The target is the DUF3224 domain-containing protein of Terriglobus roseus.

Target sequence: MLLFRMTAFLMLALPIHAFSQSVVSASETAKPGFERTAKMHATGTFQVSVKPAEASEIGKAAGLGRMTIDKVWSGGIEGTSKGEMTTSAVGSAMAYVALETMNVKIDGKSGTFVFSHKATMDSTDPKTGVMDIAVLPNTGTGELKGIEGSLQITIDKSGHSYDFTYTLPAK

Starting nanobody, numbered sequentially along its chain: QVQLVESGGGLVQPGGRLRLSCAASGFTFSPLAMQWYRQSPGTERELVAAINILTDTTDYGDSVKGRFTISRDNAKTTVYLEMNSLKPEDTATYYCSAWTPSGIYWGRGTQVTVSS

The predicted pose of the binder on its target:
């Protein structure tokens, strides 16, 4: 089986209407060893359970809380994830960090990887809030080896939806 | 569907007291913190009181320390604000909020009017 670099010399000239790139594999021209797919999007919903958990003695002494995360993913991401969260809430300031292990299929590719979470908010100025959820580099396994990306979550009447923007190494 | 519903507001004389309640429903998981804010027309919302749901620690705005107390009911995810020694400056719409890992939620508010 011959491996060809996925070099997309045409990406610069082929515009058009926002052709859906969800199924089109294209890449920017790159130096050898740095080729990646074009950015892809996996969208869908998840069901989530976030529960309080007993913090460590040091965590309690530091005024930190602990929670667990359990999700079931539907749509472009299918499968489950589990994680742990360390929390702080002082006055109007709130933060959490988390690590979440994904065991999923994404657009037909199966594997595992880790999301890292950083979320901060000050309720006196909510516009300064940050929610940064990204693939922890080099944690992908199986068909997801080398995955990189970031997750956007939207919450509305129907629940939690997501847009996961990701890339994989080119073959 | 997530809802925060405030109640207990009204008209009270200076020096009076009120107890506000915030009933939370429709959450798929516990909030990390719940808070009371207030806003007068033409001003930004200000923090009145906060409670960390995981540690039960509390915090208060400087103008209400010693007069207001935040508390909660573990069984019902309900948060209260006991307001004592009310002043005309406490006149505002009072909002409940809940911070969860998925974001911040706000109630519609309840009016408190302290009329001399």
């Amino acid at each position: 089986m011959l491996l060809f670099r996925m070099t997309a010399f045409l990406m610069l000239a082929l515009p058009i209407h926002a052709f859906s790139q969800s199924v089109v594999s294209a890449s920017e021209t790159a130096k050898p060893g740095f080729e990646r797919t074009a950015k892809m999007h996996a969208t869908g919903t998840f069901q989530v359970s976030v529960k309080p958990a007993e913090a460590s003695e040091i965590g309690k002494a530091a005024g930190l809380g602990r929670m667990t995360i359990d999700k079931v993913w539907s749509g472009g991401i299918e499968g489950t994830s589990k994680g742990e969260m360390t929390t702080s809430a002082v006055g109007s300031a709130m933060a959490y960090v988390a690590l979440e292990t994904m065991n999923v299929k994404i657009d037909g590719k199966s594997g595992t990887f880790v999301f890292s979470h950083k979320a901060t908010m000050d309720s006196t100025d909510p516009k300064t809030g940050v929610m940064d959820i990204a693939v922890l580099p080099n944690t992908g396994t199986g068909e997801l080896k080398g995955i990189e990306g970031s997750l956007q979550i939207t919450i509305d009447k129907s629940g939690h939806s997501y847009d996961f923007t990701y890339t994989l190494p080119a073959k | 569907q997530v809802q925060l519903v405030e109640s207990g507001g009204g008209l009270v004389q200076p020096g009076g007291r009120l107890r506000l309640s915030c009933a939370a429903s429709g959450f798929t998981f516990s909030p990390l913190a719940m808070q009371w804010y207030r806003q007068s027309p033409g001003t930004e919302r200000e923090l009145v009181a906060a409670i960390n749901i995981l540690t039960d620690t509390t915090d208060y705005g400087d103008s209400v320390k010693g007069r207001f107390t935040i508390s909660r009911d573990n069984a019902k995810t309900t948060v209260y604000l006991e307001m004592n020694s009310l002043k005309p400056e406490d006149t505002a719409t009072y909002y409940c909020s809940a911070w969860t890992p998925s974001g911040i939620y706000w109630g519609r508010g309840t009016q408190v009017t302290v009329s001399s």

All structures and binding outcomes here are computed predictions, not measurements.

Q: What does T28→W/P101→F do to the starting nanobody?

A: It is predicted to weaken binding. In the parent, CDR1's T28 grazes target V48 and S49, while CDR3's P101 rests on target M85 and Y96. The variant cannot be placed reliably, so crowding by the aromatic rings is only a guess.

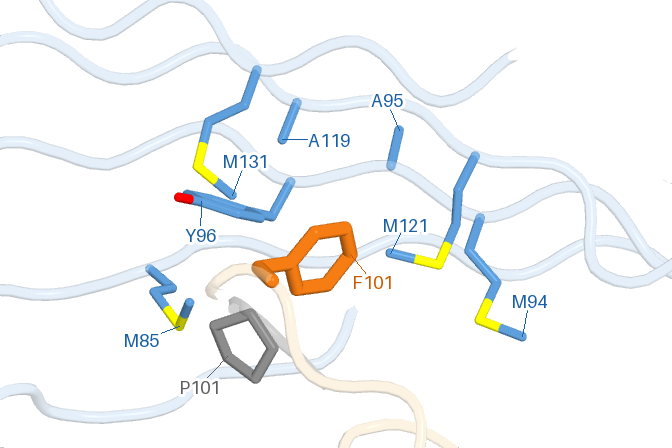
P101→F near target M85 and Y96, with the old side chain gray, the new one orange and target residues blue. These views use one predicted model apiece and draw its polar contacts as dashes; the description keeps to bonds found in a majority of the models.

Q: How does T28→V/D59→G compare with the same parent?

A: This pair is predicted to diminish binding. Glycine removes the CDR2 side chain that lay against target G91, and valine removes binder T28's hydroxyl. Without a dependable modelled complex, the cause stays open.

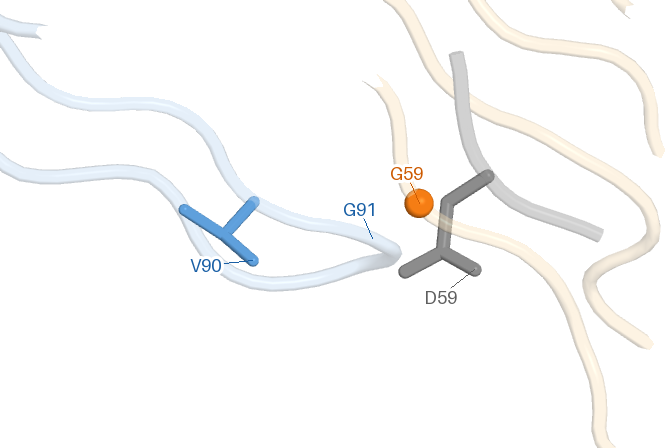
D59→G beside target V90 and G91.

Q: What follows from S102→D/G103→R in CDR3?

A: The variant is predicted to strengthen binding and becomes the parent. D102 keeps serine's packing on target I155 and H160, and its carboxylate adds a hydrogen bond to that histidine. R103 reaches target I155, where glycine made no lasting contact. Either mutation could be responsible.

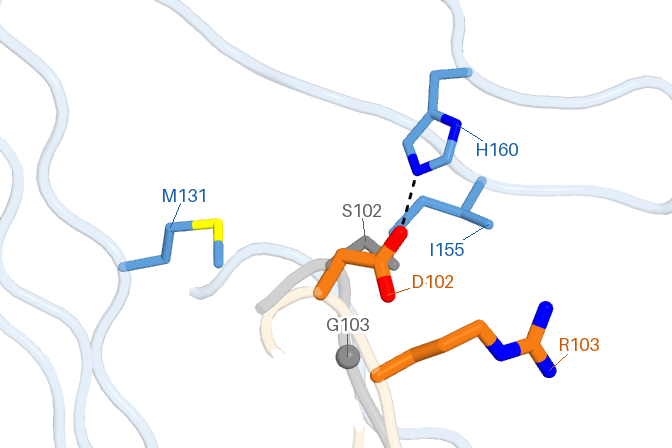
S102→D/G103→R with target M131, I155 and H160.

Q: What about F29→G/D59→N?

A: Predicted binding is about the same, so the parent stays. Binder position 29 gives up aromatic packing on target V48, V50 and H160, perhaps offset by a new hydrogen bond from binder T28 to the target's V48 backbone. N59 preserves aspartate's contacts with target V90 and G91, suggesting the charge is dispensable.

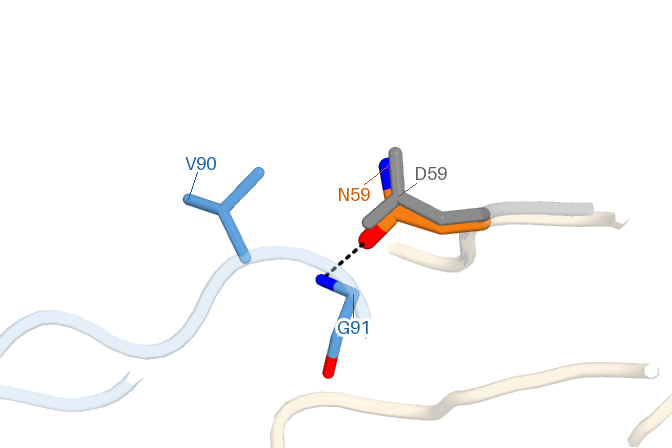
D59→N beside target V90 and G91.

Q: How does F29→S/W99→F fare?

A: It is predicted to boost binding, and both mutations carry forward. In CDR1, S29 trades broad ring packing for contact with target V50 and a hydrogen bond to its backbone, which binder S30 now also bonds. In CDR3, F99 retains tryptophan's hold on target M94 and M121 and adds target S92, A93, D122 and S123. Smaller side chains may let both loops settle closer.

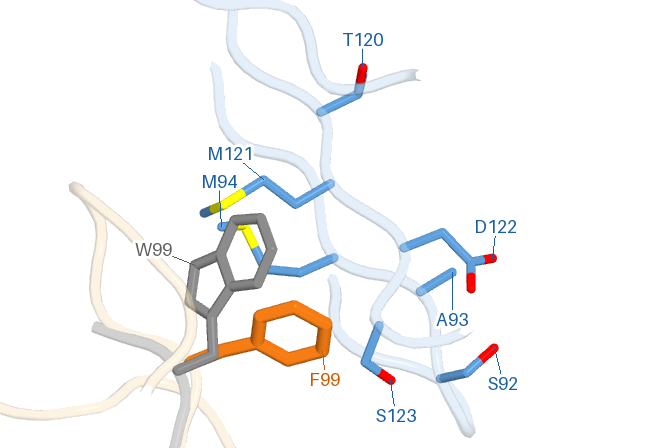
W99→F among target S92, M94, M121 and S123.

Q: What is the effect of L54→A/P101→I?

A: These mutations are predicted to weaken binding. CDR2's L54 spans target P52, G65, M67 and T87, whereas alanine reaches only G65, and binder N52 loses its hydrogen bond to target A89. I101 packs much as proline does but lacks its backbone hydrogen bond to target Y96. Both sites may contribute.

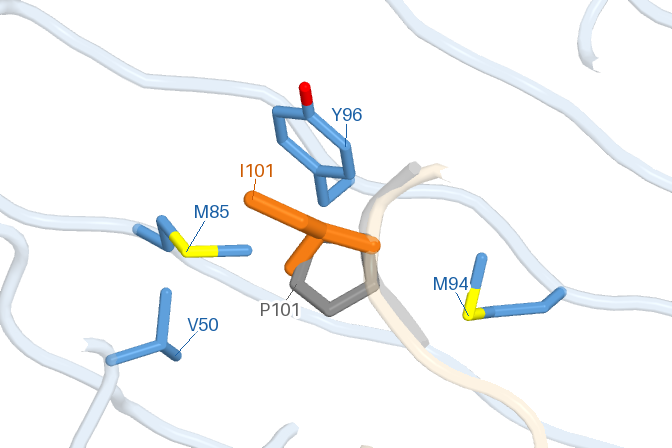
P101→I near target V50, M85 and Y96.

Q: What happens with L32→R/R103→K?

A: The variant is predicted to diminish binding sharply, and no trustworthy bound arrangement emerges. CDR1's L32 normally sits against target M67, T87 and M94, a largely nonpolar patch that probably accommodates a charge poorly. Replacing binder R103, which leans on target I155, may also matter.

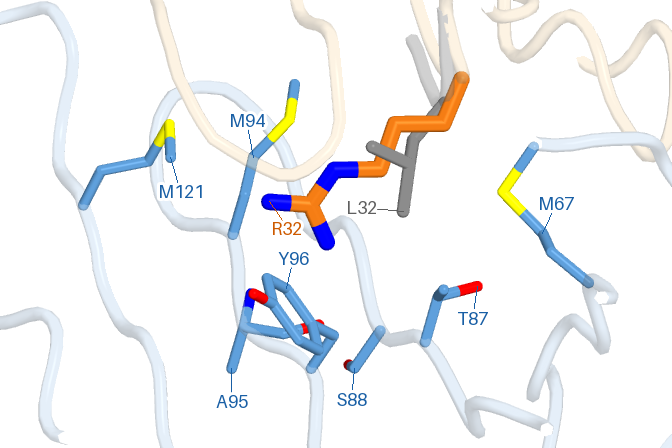
L32→R among target M67, T87 and M94.

Q: How does S29→G/D102→N compare?

A: It is predicted to weaken binding. G29 lacks the hydroxyl that bonded to the target's V50 backbone. Neutral N102 switches its hydrogen bond from target H160 to target Y96, which loses its bond to the backbone of binder P101. The new arrangement apparently does not repay these losses.

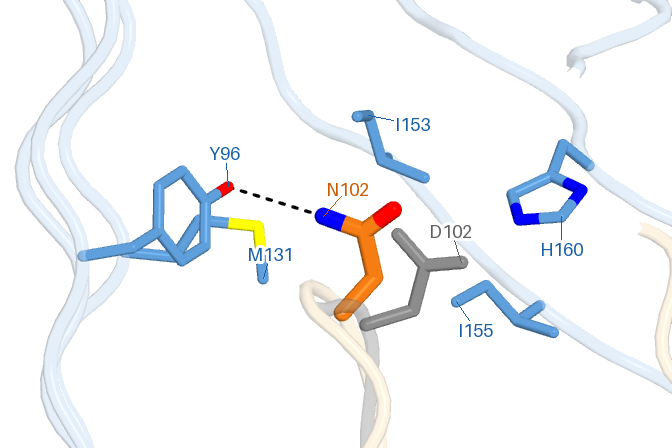
D102→N with target Y96, M131, I155 and H160.

Q: What does T28→Q/D59→H do?

A: It leaves predicted binding essentially unchanged and is not kept. Q28, like threonine, only skims target V48 and S49. H59 still lies against target G91 without aspartate's hydrogen bond, suggesting that bond is not essential.

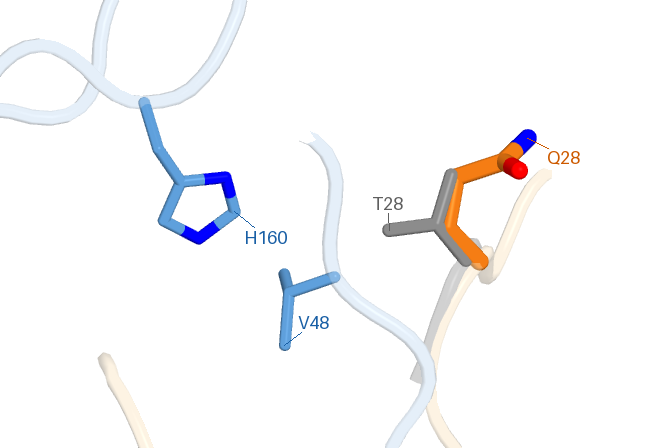
T28→Q near target V48 and H160.

Q: And L32→I/D102→E?

A: Predicted binding holds level, and the parent remains. I32 covers the same target M67, T87 and M94 patch, while the longer E102 still bonds to target H160. Both mutations conserve their chemistry, though binder S29 loses its hydrogen bond to target V50.

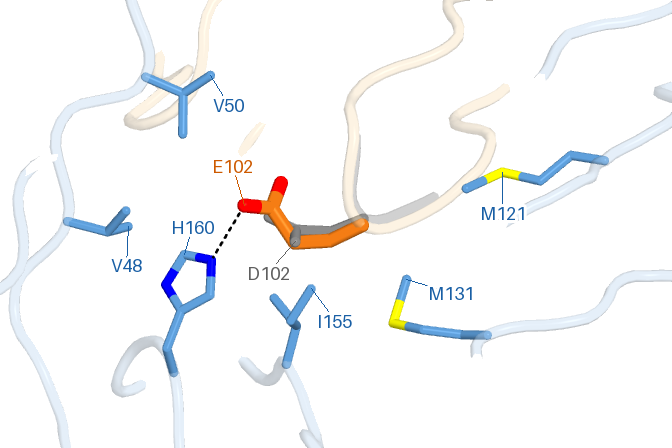
D102→E near target I155 and H160.

Q: What comes of L54→S/P101→R?

A: Together they are predicted to diminish binding. S54 bonds to the backbone of target A53 and R66 but surrenders leucine's packing on target P52, M67 and T87, and CDR2 loses hydrogen bonds to target A89 and G91. R101 brings a positive charge close to target K71, which probably repels it.

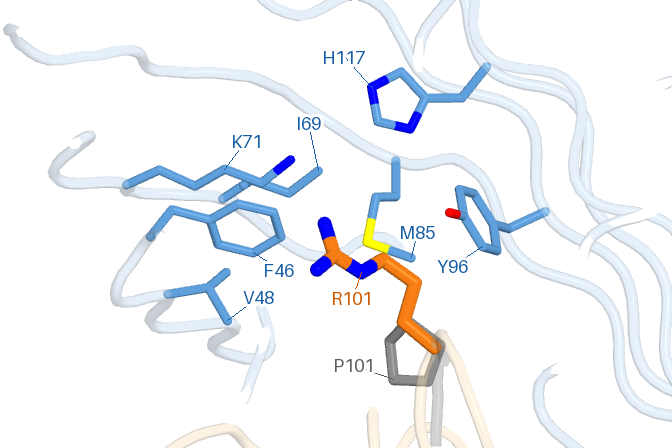
P101→R with target K71, M85 and Y96.

Q: How does S29→A/T100→N fare?

A: This variant is predicted to weaken binding. A29 touches target V50, but its methyl group cannot hydrogen-bond. CDR3's N100, like threonine, only brushes target M94 and M121, yet neighboring binder P101 loses its packing on target V50 and its bond to target Y96. The cost may be partly indirect.

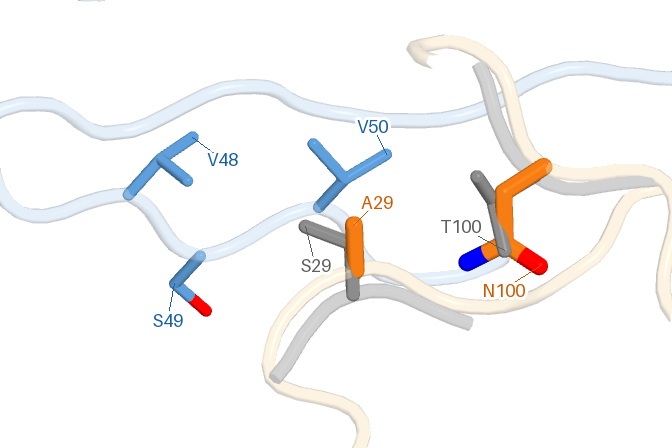
S29→A/T100→N, with target V48, S49 and V50.

Q: What is expected of L54→V/D102→S?

A: The pair is predicted to diminish binding. Shorter V54 keeps target G65 and M67 but misses target P52 and T87. S102 retains the hydrogen bond to target H160, so lost reach in CDR2 is a plausible cause, although binder P101 also loses its bond to target Y96.

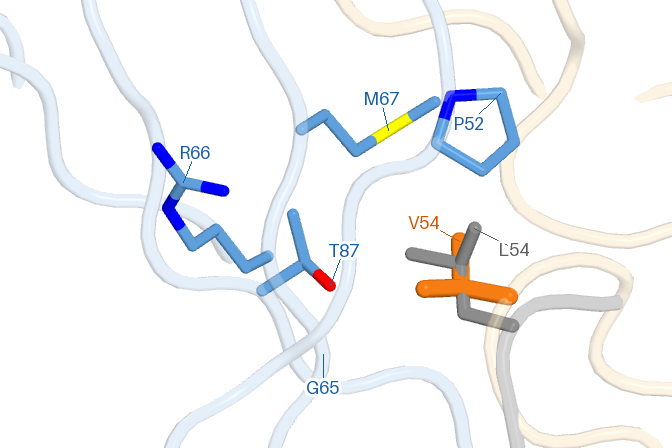
L54→V among target P52, G65, M67 and T87.

Q: What about L32→I/L54→G?

A: It is predicted to weaken binding. I32 again preserves leucine's contacts, but G54 has no stable contact, and the rest of CDR2 loses interactions with target A89 and G91. Since I32 was tolerated earlier, glycine is the likelier cause.

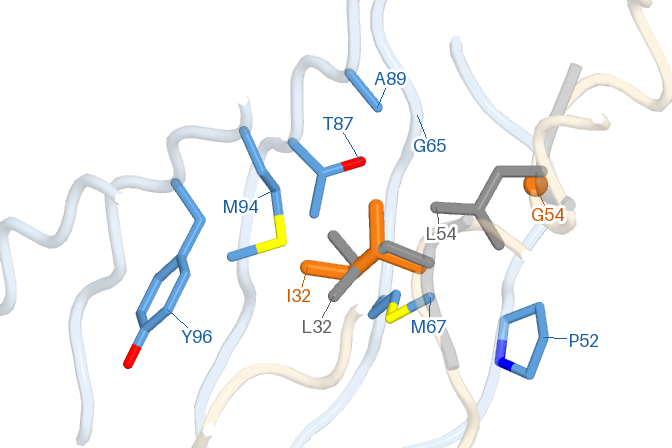
L32→I/L54→G with target P52, M67, T87 and M94.

Q: What does I53→L/F99→M do?

A: The variant is predicted to strengthen binding and is kept. CDR2's position 53 has no persistent target contact before or after. M99 packs only on target M94 and M121, while binder I104 gains target P126. Flexible methionine may fit its nonpolar neighbors better, but the contacts do not clearly explain the gain: binder L32 loses target T87, and binder P101 loses its bond to target Y96.

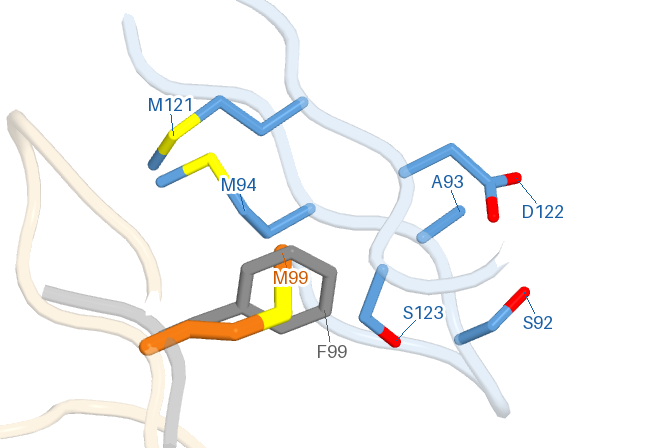
F99→M beside target M94 and M121.

The best design overall carries F29→S/I53→L/W99→M/S102→D/G103→R, a combination predicted to boost binding greatly over the start.

Final sequence: QVQLVESGGGLVQPGGRLRLSCAASGFTSSPLAMQWYRQSPGTERELVAAINLLTDTTDYGDSVKGRFTISRDNAKTTVYLEMNSLKPEDTATYYCSAMTPDRIYWGRGTQVTVSS

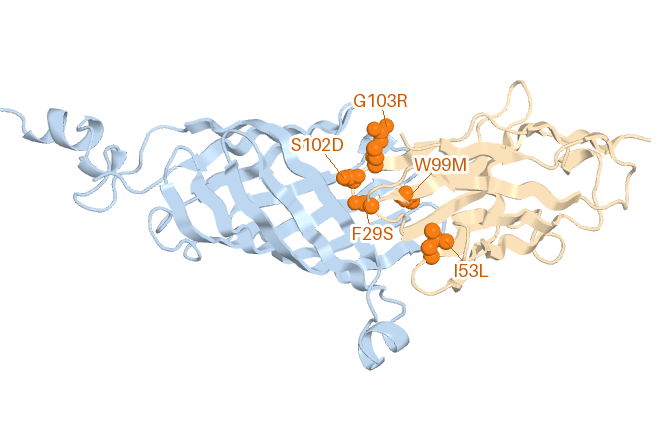
The final complex, with the target pale blue, the binder pale orange and side chains that differ from the start as orange spheres.

The predictions favor nonpolar binder side chains on this target's methionine-rich strands: leucine at 54 against target P52, G65, M67 and T87, leucine or isoleucine at 32, methionine at 99 against target M94 and M121, and proline at 101 against target M85 and Y96. Around these, they favor serine at 29 for the target's V50 backbone, an acidic residue at 102 for target H160, and arginine at 103 along target I155. Binder positions 28 and 59 tolerate some substitutions.

They disfavor shortening binder L54, putting arginine at 32, replacing P101 with something bulky or positive, and removing S29's hydroxyl. Every variant pairs its mutations, so each of these single-position preferences is an inference.